Antibody Fv variants against a rhodanese domain-containing protein

The target was a rhodanese domain-containing protein from Erysipelotrichales, possibly a single domain of the full protein. Its site combined a hydrophobic patch with several acidic residues, spread over loops and adjoining helices and strands.

Target sequence: MFGFGKKIEIKKLDINEGYRRYVKNPDKYVIICADEVKDFDNLHIAGAECLPLRIMDHFEDYYPEEDCIYCVYAINPAISERAYKKIYKKGYEVYDMGGFMDFHEQEEGLNASKRSLRRKK

Starting Fv: VH: EVQLVQSGAEVKKPGSSVKVSCKASGGNFSLYDISWVRQAPGQGLEWMGVIDRLIGTINYAQKFQGRVTITADESTSTAYMELSSLRSEDTAVYYCARSGKGQGPHAFAYWGQGTLVTVSS VL: NFMLTQPHSVSESPGKTVTISCTRSSGNIRASHVQWYQQRPGSAPTTVIYENKKRPSGVPDRFSGSIDSSSNSASLTISGLKTEDEADYYCQSYDRRARAVVFGGGTKLTVL

The two are predicted to dock like this:
């Protein structure tokens, strides 16, 4: 399936299943939060990395590895879908995990970011 | 052409701090990560931390957490690394390194000339 | 967190081929790209390989990189050795879980 010139099919993945896959194989799966650093620092999925939608056009400069599976989420599911499309158009294997509100995996799956420590220091 | 020019060698007493500068030219300073890497005499390369100004994140190696501070000044295109509570074991050459376009943030395409910091009583 | 292990030293004659290994202790070598740096005495490192096997402009094609998934390692191969290749060589990768850059211990190449 070819994304340019065609409607992009959104590959959905339940956010809790995405987290479980990541935990099982953290070298293969990369969880990306498309929110701004402030929201990410406040609360995010443990092991997730922050790449705001605002700078998603630079994705390949941050994630050059083509054999990883990328899983994107955001607080707002519309932001997640837009991030998904930008990553997909660059030829990566990516899933849209949708909105953060749907995440209910165990308490160990959440982390208050180390960015809060940077603001205090 | 990208160039990283570091401040000159320093001699410091134990317990003091050192702040090394790294002035970038020949590129868009704000788009690329700056890492700091040190090398003790006769030893290997040791990563200290990175500042990513586009995302707004700073990550420190666990070993230096609490003693190292990495900052940047956009107006002068200069990154800084400050190491506090110096010990004799901190005697090393300190390098700044920048990522390259399209090579990912963890590949060091450009290196400063190095700054020798000697910690002695 | 993982380590990258390199031989302490290797040596070979001019014109011959040498291979320097870089073995990842845990996790998959393919999880992050491997870079290789050359450092001559008194100088800053310079990149000879990035993204496992790519050469920066100006690096001769006698430098090559490879990945062996079965041994969980990367290799730098230098063919047609020249005396100017005598240097320290470091492999480097990234630990996504630790959000930290990892260097190998370094390999001193002697050209006899």
């Amino acid at each position: 399936m070819f994304g340019f010139g065609k409607k992009i099919e959104i590959k959905k993945l339940d956010i809790n299943e995405g987290y479980r896959r990541y935990v099982k194989n953290p070298d293969k799966y990369v969880i990306i939060c498309a929110d701004e650093v402030k929201d990410f620092d406040n609360l995010h999925i443990a092991g997730a990395e922050c790449l705001p939608l605002r700078i998603m056009d630079h994705f390949e400069d941050y994630y050059p590895e083509e054999d990883c599976i990328y899983c994107v989420y955001a607080i707002n599911p519309a932001i997640s879908e837009r991030a998904y499309k930008k990553i997909y158009k660059k030829g990566y294997e990516v899933y849209d995990m949708g909105g953060f509100m749907d995440f209910h995996e165990q308490e160990e799956g959440l982390n208050a970011s180390k960015r809060s420590l940077r603001r205090k220091k | 052409e990208v160039q990283l020019v570091q401040s000159g060698a320093e001699v410091k007493k134990p317990g003091s701090s050192v702040k090394v500068s790294c002035k970038a030219s020949g590129g868009n300073f704000s788009l690329y990560d700056i890492s700091w890497v040190r090398q003790a005499p006769g030893q290997g390369l040791e990563w200290m931390g990175v500042i990513d100004r586009l995302i707004g994140t700073i990550n420190y190696a666990q070993k230096f957490q609490g003693r190292v501070t990495i900052t940047a000044d956009e107006s002068t295109s200069t990154a800084y690394m400050e190491l506090s509570s110096l010990r004799s074991e901190d005697t090393a050459v300190y390098y700044c390194a920048r990522s390259g376009k399209g090579q990912g943030p963890h590949a060091f395409a450009y290196w400063g000339q190095g700054t020798l910091v000697t910690v002695s009583s | 967190n993982f380590m990258l292990t390199q031989p302490h030293s290797v040596s070979e004659s001019p014109g011959k081929t040498v291979t320097i290994s870089c073995t990842r202790s845990s996790g998959n070598i393919r999880a992050s790209h491997v870079q290789w740096y050359q450092q001559r005495p008194g100088s800053a490192p310079t990149t000879v390989i990035y993204e496992n096997k790519k050469r920066p402009s100006g690096v001769p094609d006698r430098f090559s990189g490879s990945i062996d998934s079965s041994s969980n390692s990367a290799s730098l191969t230098i063919s047609g050795l020249k005396t100017e290749d005598e240097a320290d060589y470091y492999c480097q990768s990234y630990d996504r879980r630790a959000r930290a850059v990892v260097f190998g211990g370094g390999t001193k190449l002697t050209v006899l």

All structures and changes in binding were computational predictions, and none was checked by experiment. Binder residues carry H: or L: for the heavy or light chain, target residues have no prefix, and numbering is sequential along each chain. Each trial was compared with its parent, the best design up to that point.

In the starting model, CDR-H2 covered target Leu51, Pro52, Ile55 and Tyr62, and CDR-H3 also met Tyr62. The light chain faced the acidic residues Asp27, Glu49 and Glu65.

In trial 1, introducing H:Leu54Phe was predicted to lower binding. The CDR-H2 leucine had rested against target Ile55 and Tyr62. A rigid aromatic ring may have fitted this space less well, but the variant could not be placed reliably, so its contacts were unknown. The parent was kept.

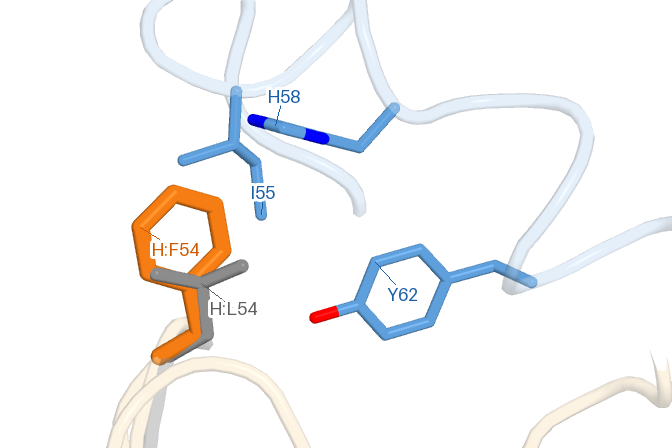
H:Leu54Phe near target Ile55, His58 and Tyr62, with the old side chain gray, the new one orange and target residues blue. Only one of the repeated predictions is pictured each time, with dashes for its possible hydrogen bonds; a bond that most other predictions lack is treated as absent in the text.

In trial 2, the predicted affinity conferred by H:Ile55Arg, H:Ile58Ala and H:Gly104Trp trailed that of the parent. H:Ile55 had nestled among target Leu51, Pro52, Ile55 and Tyr62, whereas H:Ile58 had no consistent contact and H:Gly104 only grazed Asp61 and Pro64. Putting a charge in the hydrophobic patch was a plausible cost, although the swaps were not separated. The variant gave no dependable model of the complex and was dropped.

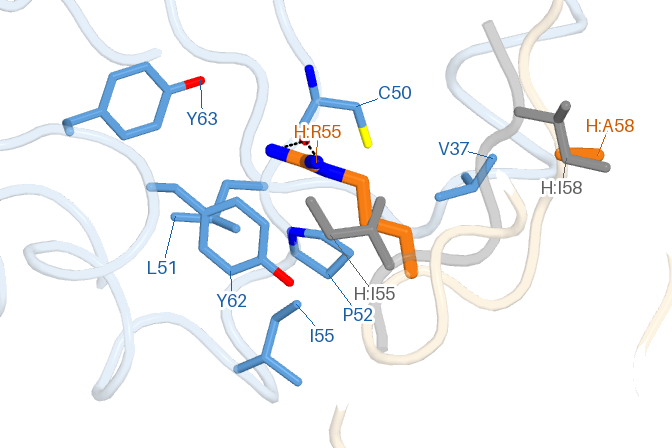
H:Ile55Arg and H:Ile58Ala with target residues including Leu51, Pro52, Ile55 and Tyr62.

For L:Ser32Thr in trial 3, the predicted binding outlook was positive. Both side chains at this CDR-L1 position only brushed target Glu65, so the contacts did not explain the benefit of the extra methyl group. The variant became the parent.

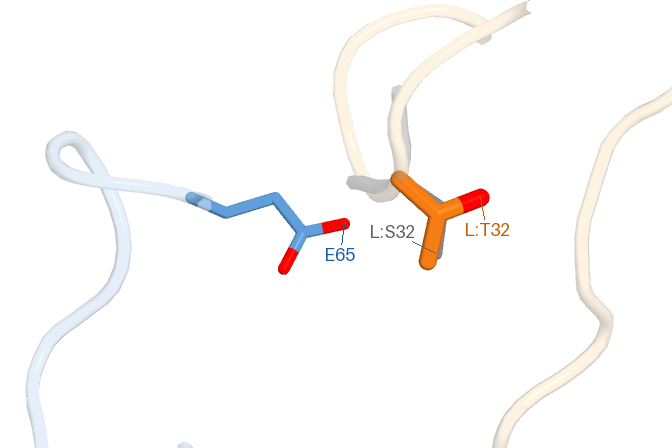
L:Ser32Thr beside target Glu65.

With L:Asn28Asp in trial 4, the modelled association seemed to deteriorate sharply. The CDR-L1 asparagine had formed a backbone hydrogen bond with target Asp27. Repulsion between two carboxylates was conceivable, but the variant's placement was too uncertain to establish a cause. The swap was not retained.

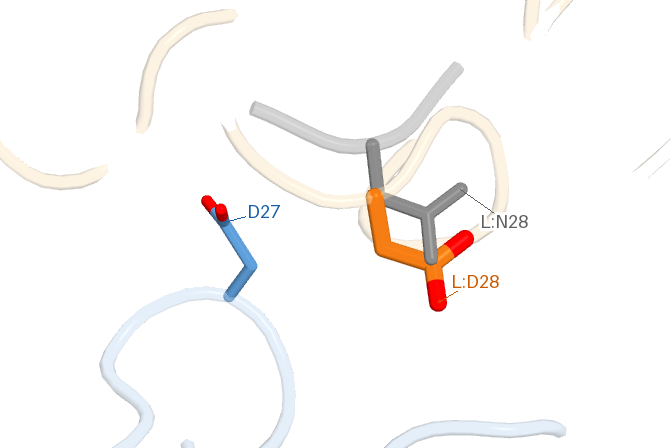
L:Asn28Asp beside target Asp27.

In trial 5, the H:Leu31Tyr, L:Arg96His and L:Arg99His swaps severely compromised predicted affinity. In CDR-L3, L:Arg96 had formed salt bridges with target Glu49 and Glu65 and lain against Val30 and Tyr63, while L:Arg99 had hydrogen-bonded to the Ala48 backbone. H:Leu31 had scarcely reached His58. Histidine is shorter than arginine and mostly neutral, so lost charge pairing probably contributed. No reliable binding geometry emerged, and the parent stood.

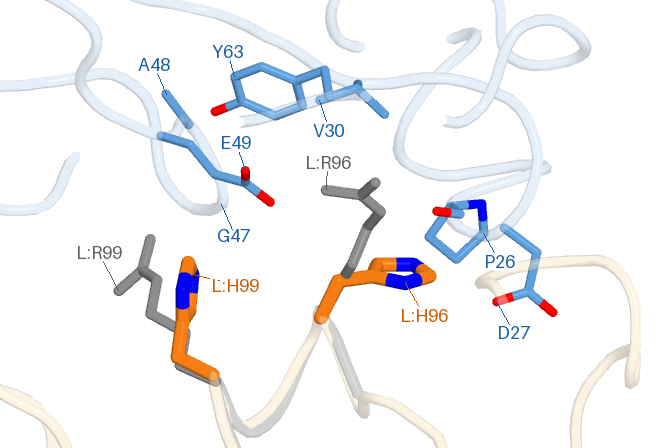
L:Arg96His and L:Arg99His, overlaid on the parent's pose, with target residues including Val30, Ala48, Glu49 and Tyr63.

With L:Arg96Met alone in place in trial 6, the binder was predicted to underperform the parent by a wide margin. Methionine offers a long, flexible side chain but cannot form salt bridges with target Glu49 and Glu65. Although its contacts could not be assigned, the result suggested that this position needed charge as well as bulk. Arginine was kept.

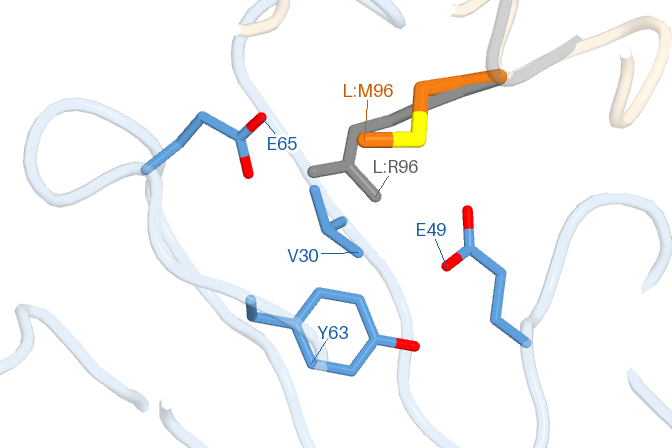
L:Arg96Met, overlaid on the parent's pose, with target Val30, Glu49, Tyr63 and Glu65.

In trial 7, introducing H:Pro105Val was predicted to raise binding greatly. The CDR-H3 proline had leaned on target Tyr62. Valine contacted both Asp61 and Tyr62 and formed a main-chain hydrogen bond with the Asp61 backbone. Proline has no amide hydrogen to donate, so supplying one probably helped. Elsewhere, H:Gly102 lost its backbone bond to Asp61, H:Leu54 gained contact with His58, and L:Arg96 added packing against Glu49 and a hydrogen bond to the Tyr62 backbone. The swap was carried forward.

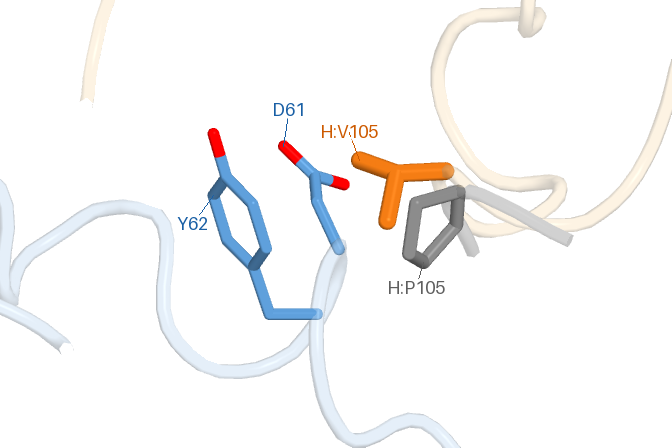
H:Pro105Val with target Asp61 and Tyr62.

In trial 8, the computed affinity conferred by L:Glu51Val fell below that of the parent. The CDR-L2 glutamate had made only glancing contact with target Pro64, and valine made none that persisted. L:Arg96 lost its bond to the Tyr62 backbone while H:Gly102 regained its bond to Asp61, suggesting an indirect effect. Glutamate was retained.

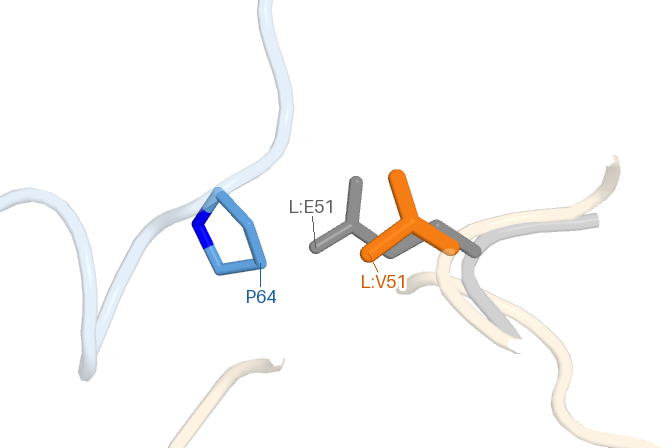
L:Glu51Val near target Pro64.

For H:Leu54Ile, H:Gly104Ser and H:His106Phe in trial 9, the predicted binding outlook was strongly negative. H:Leu54 had made a backbone hydrogen bond to target Arg54 and contacted Ile55 and His58, whereas isoleucine only skimmed Ile55. H:Ser104 and H:Phe106 stayed at the fringes of Asp61 and Tyr62, respectively. The Fv shifted, losing the packing of H:Ile55 against Pro52 and of L:Asn28 and L:Ala31 against Asp27. As with phenylalanine, a poorer fit in place of H:Leu54 may have mattered, but that swap was not isolated. All three were discarded.

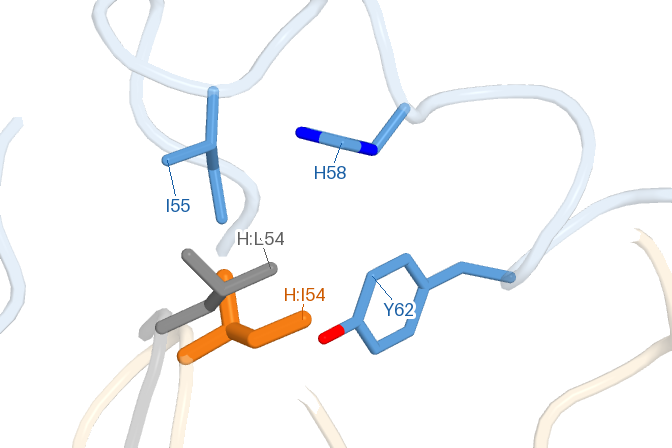
H:Leu54Ile with target Ile55, His58 and Tyr62.

With H:Asp33Lys, H:Gly104Val and L:Arg97Gly in trial 10, the modelled association seemed to weaken. H:Val104 gained packing against target Pro64, but removing the L:Arg97 side chain gave up contact with Pro26, and L:His33 lost its backbone bond to Glu65. H:Lys33, like the aspartate, hardly met Tyr62. The losses may have outweighed the new contact, and the parent was unchanged.

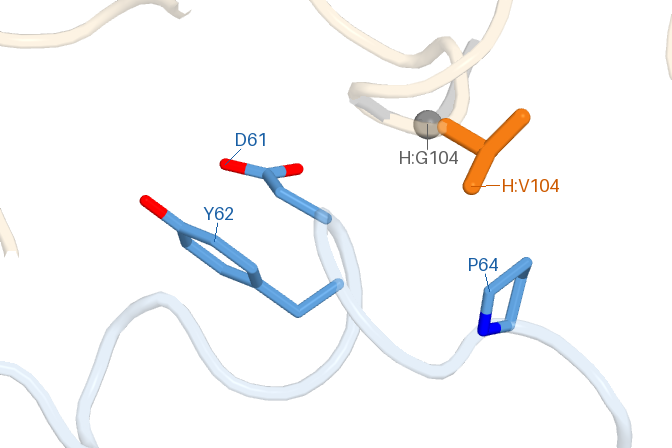
H:Gly104Val with target Asp61, Tyr62 and Pro64.

In trial 11, the H:Arg53Leu and H:Ile55Leu swaps boosted predicted affinity. H:Ile55 had contacted target Leu51, Pro52 and Tyr62; leucine kept the last two and exchanged Leu51 for Val37 and Ile55. Neither H:Arg53 nor its replacement engaged the target consistently, and H:Leu54 lost its backbone bond to Arg54. Broader hydrophobic coverage may have helped, though neither swap could be credited alone. Both entered the parent.

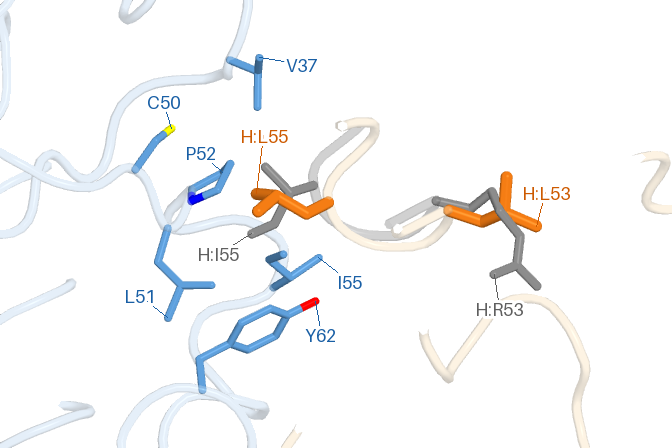
H:Ile55Leu and H:Arg53Leu with target residues including Val37, Leu51, Pro52, Ile55 and Tyr62.

With L:Asn28Asp in place in trial 12, the binder roughly matched the parent in predicted binding. Aspartate preserved both the backbone hydrogen bond and the packing with target Asp27. The large penalty in trial 4 was therefore not intrinsic to the swap, and the intervening heavy-chain changes may have made the interface more tolerant. Asparagine was kept.

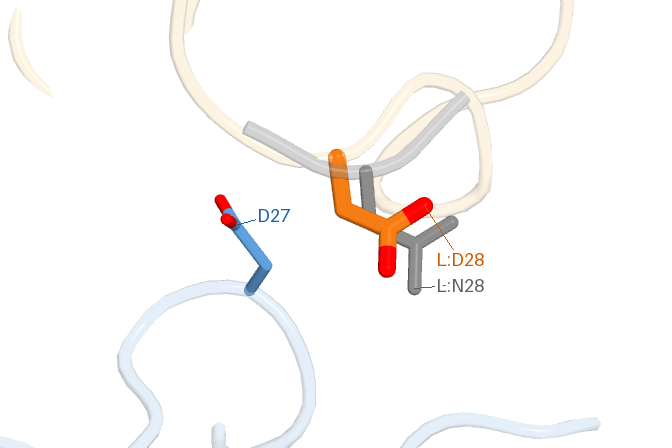
L:Asn28Asp next to target Asp27.

In trial 13, introducing L:Arg96His was predicted to lower binding greatly. Histidine still lay against target Glu49 and Tyr63, but a hydrogen bond to Glu49 replaced the salt bridges to Glu49 and Glu65. The Fv moved, and H:Leu55 lost its packing against Tyr62. Together with the methionine result, this pointed to a need for arginine's charge and reach. The swap was rejected.

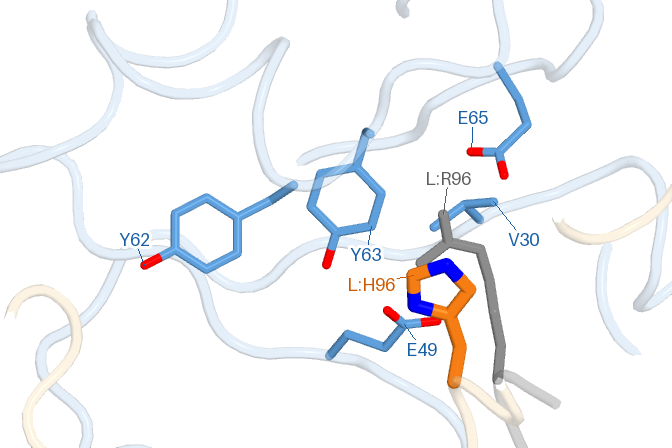
L:Arg96His with target Val30, Glu49, Tyr62, Tyr63 and Glu65.

In trial 14, the predicted affinity conferred by H:Asp33Pro, H:Leu55Ile and L:His33Tyr exceeded that of the parent. L:Tyr33 kept histidine's packing against target Pro64 and Glu65 and its backbone bond to Glu65, and added a hydrogen bond to the Pro64 backbone. The restored H:Ile55 traded Val37 and Pro52 for Leu51, and H:Leu54 recovered its bond to Arg54. H:Pro33 lightly touched Tyr62, where aspartate had made no lasting contact. The added hydrogen bonds plausibly contributed, but the swaps were tested only together, and all were kept.

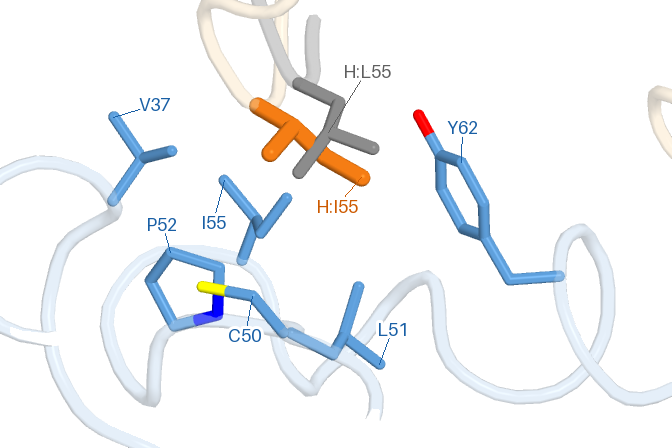
H:Leu55Ile with target residues including Val37, Leu51, Pro52, Ile55 and Tyr62.

The trial 14 variant was the best overall, with a confidently modelled interface and far better predicted binding than the start. It differed from the start by H:Asp33Pro, H:Arg53Leu, H:Pro105Val, L:Ser32Thr and L:His33Tyr.

Final Fv: VH: EVQLVQSGAEVKKPGSSVKVSCKASGGNFSLYPISWVRQAPGQGLEWMGVIDLLIGTINYAQKFQGRVTITADESTSTAYMELSSLRSEDTAVYYCARSGKGQGVHAFAYWGQGTLVTVSS VL: NFMLTQPHSVSESPGKTVTISCTRSSGNIRATYVQWYQQRPGSAPTTVIYENKKRPSGVPDRFSGSIDSSSNSASLTISGLKTEDEADYYCQSYDRRARAVVFGGGTKLTVL

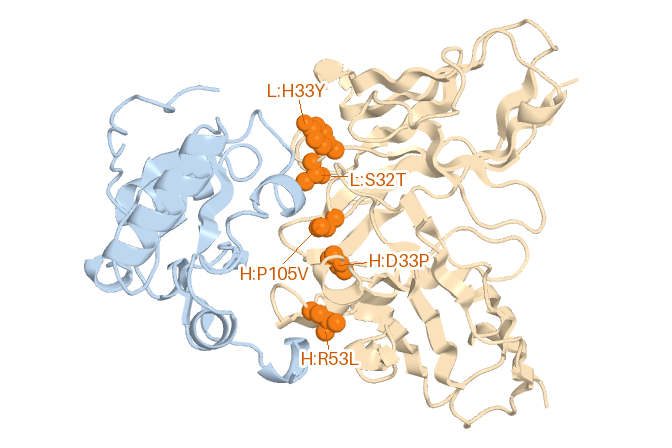
The final complex, with the target pale blue, the binder pale orange and side chains differing from the start as orange spheres.

Overall, the predictions favored a heavy chain gathered around target Tyr62, with H:Asp52 hydrogen-bonding to it, leucine at H:54, and isoleucine or leucine at H:55 on the hydrophobic patch. At H:105 they strongly preferred valine, which offered compact packing and a backbone amide for Asp61. On the light chain they favored arginine at L:96 to bridge Glu49 and Glu65, threonine at L:32 and, within a combined change, tyrosine at L:33 beside Pro64. L:Arg24 and L:Asn28 held Asp27.

The predictions argued most strongly against replacing L:Arg96 or leaving proline at H:105. They also disfavored phenylalanine at H:54 and valine at L:51, while aspartate at L:28 was neutral at best. Isoleucine at H:54, arginine at H:55 and replacements for H:Gly104 appeared only in unfavorable combinations, so the case against each was less certain.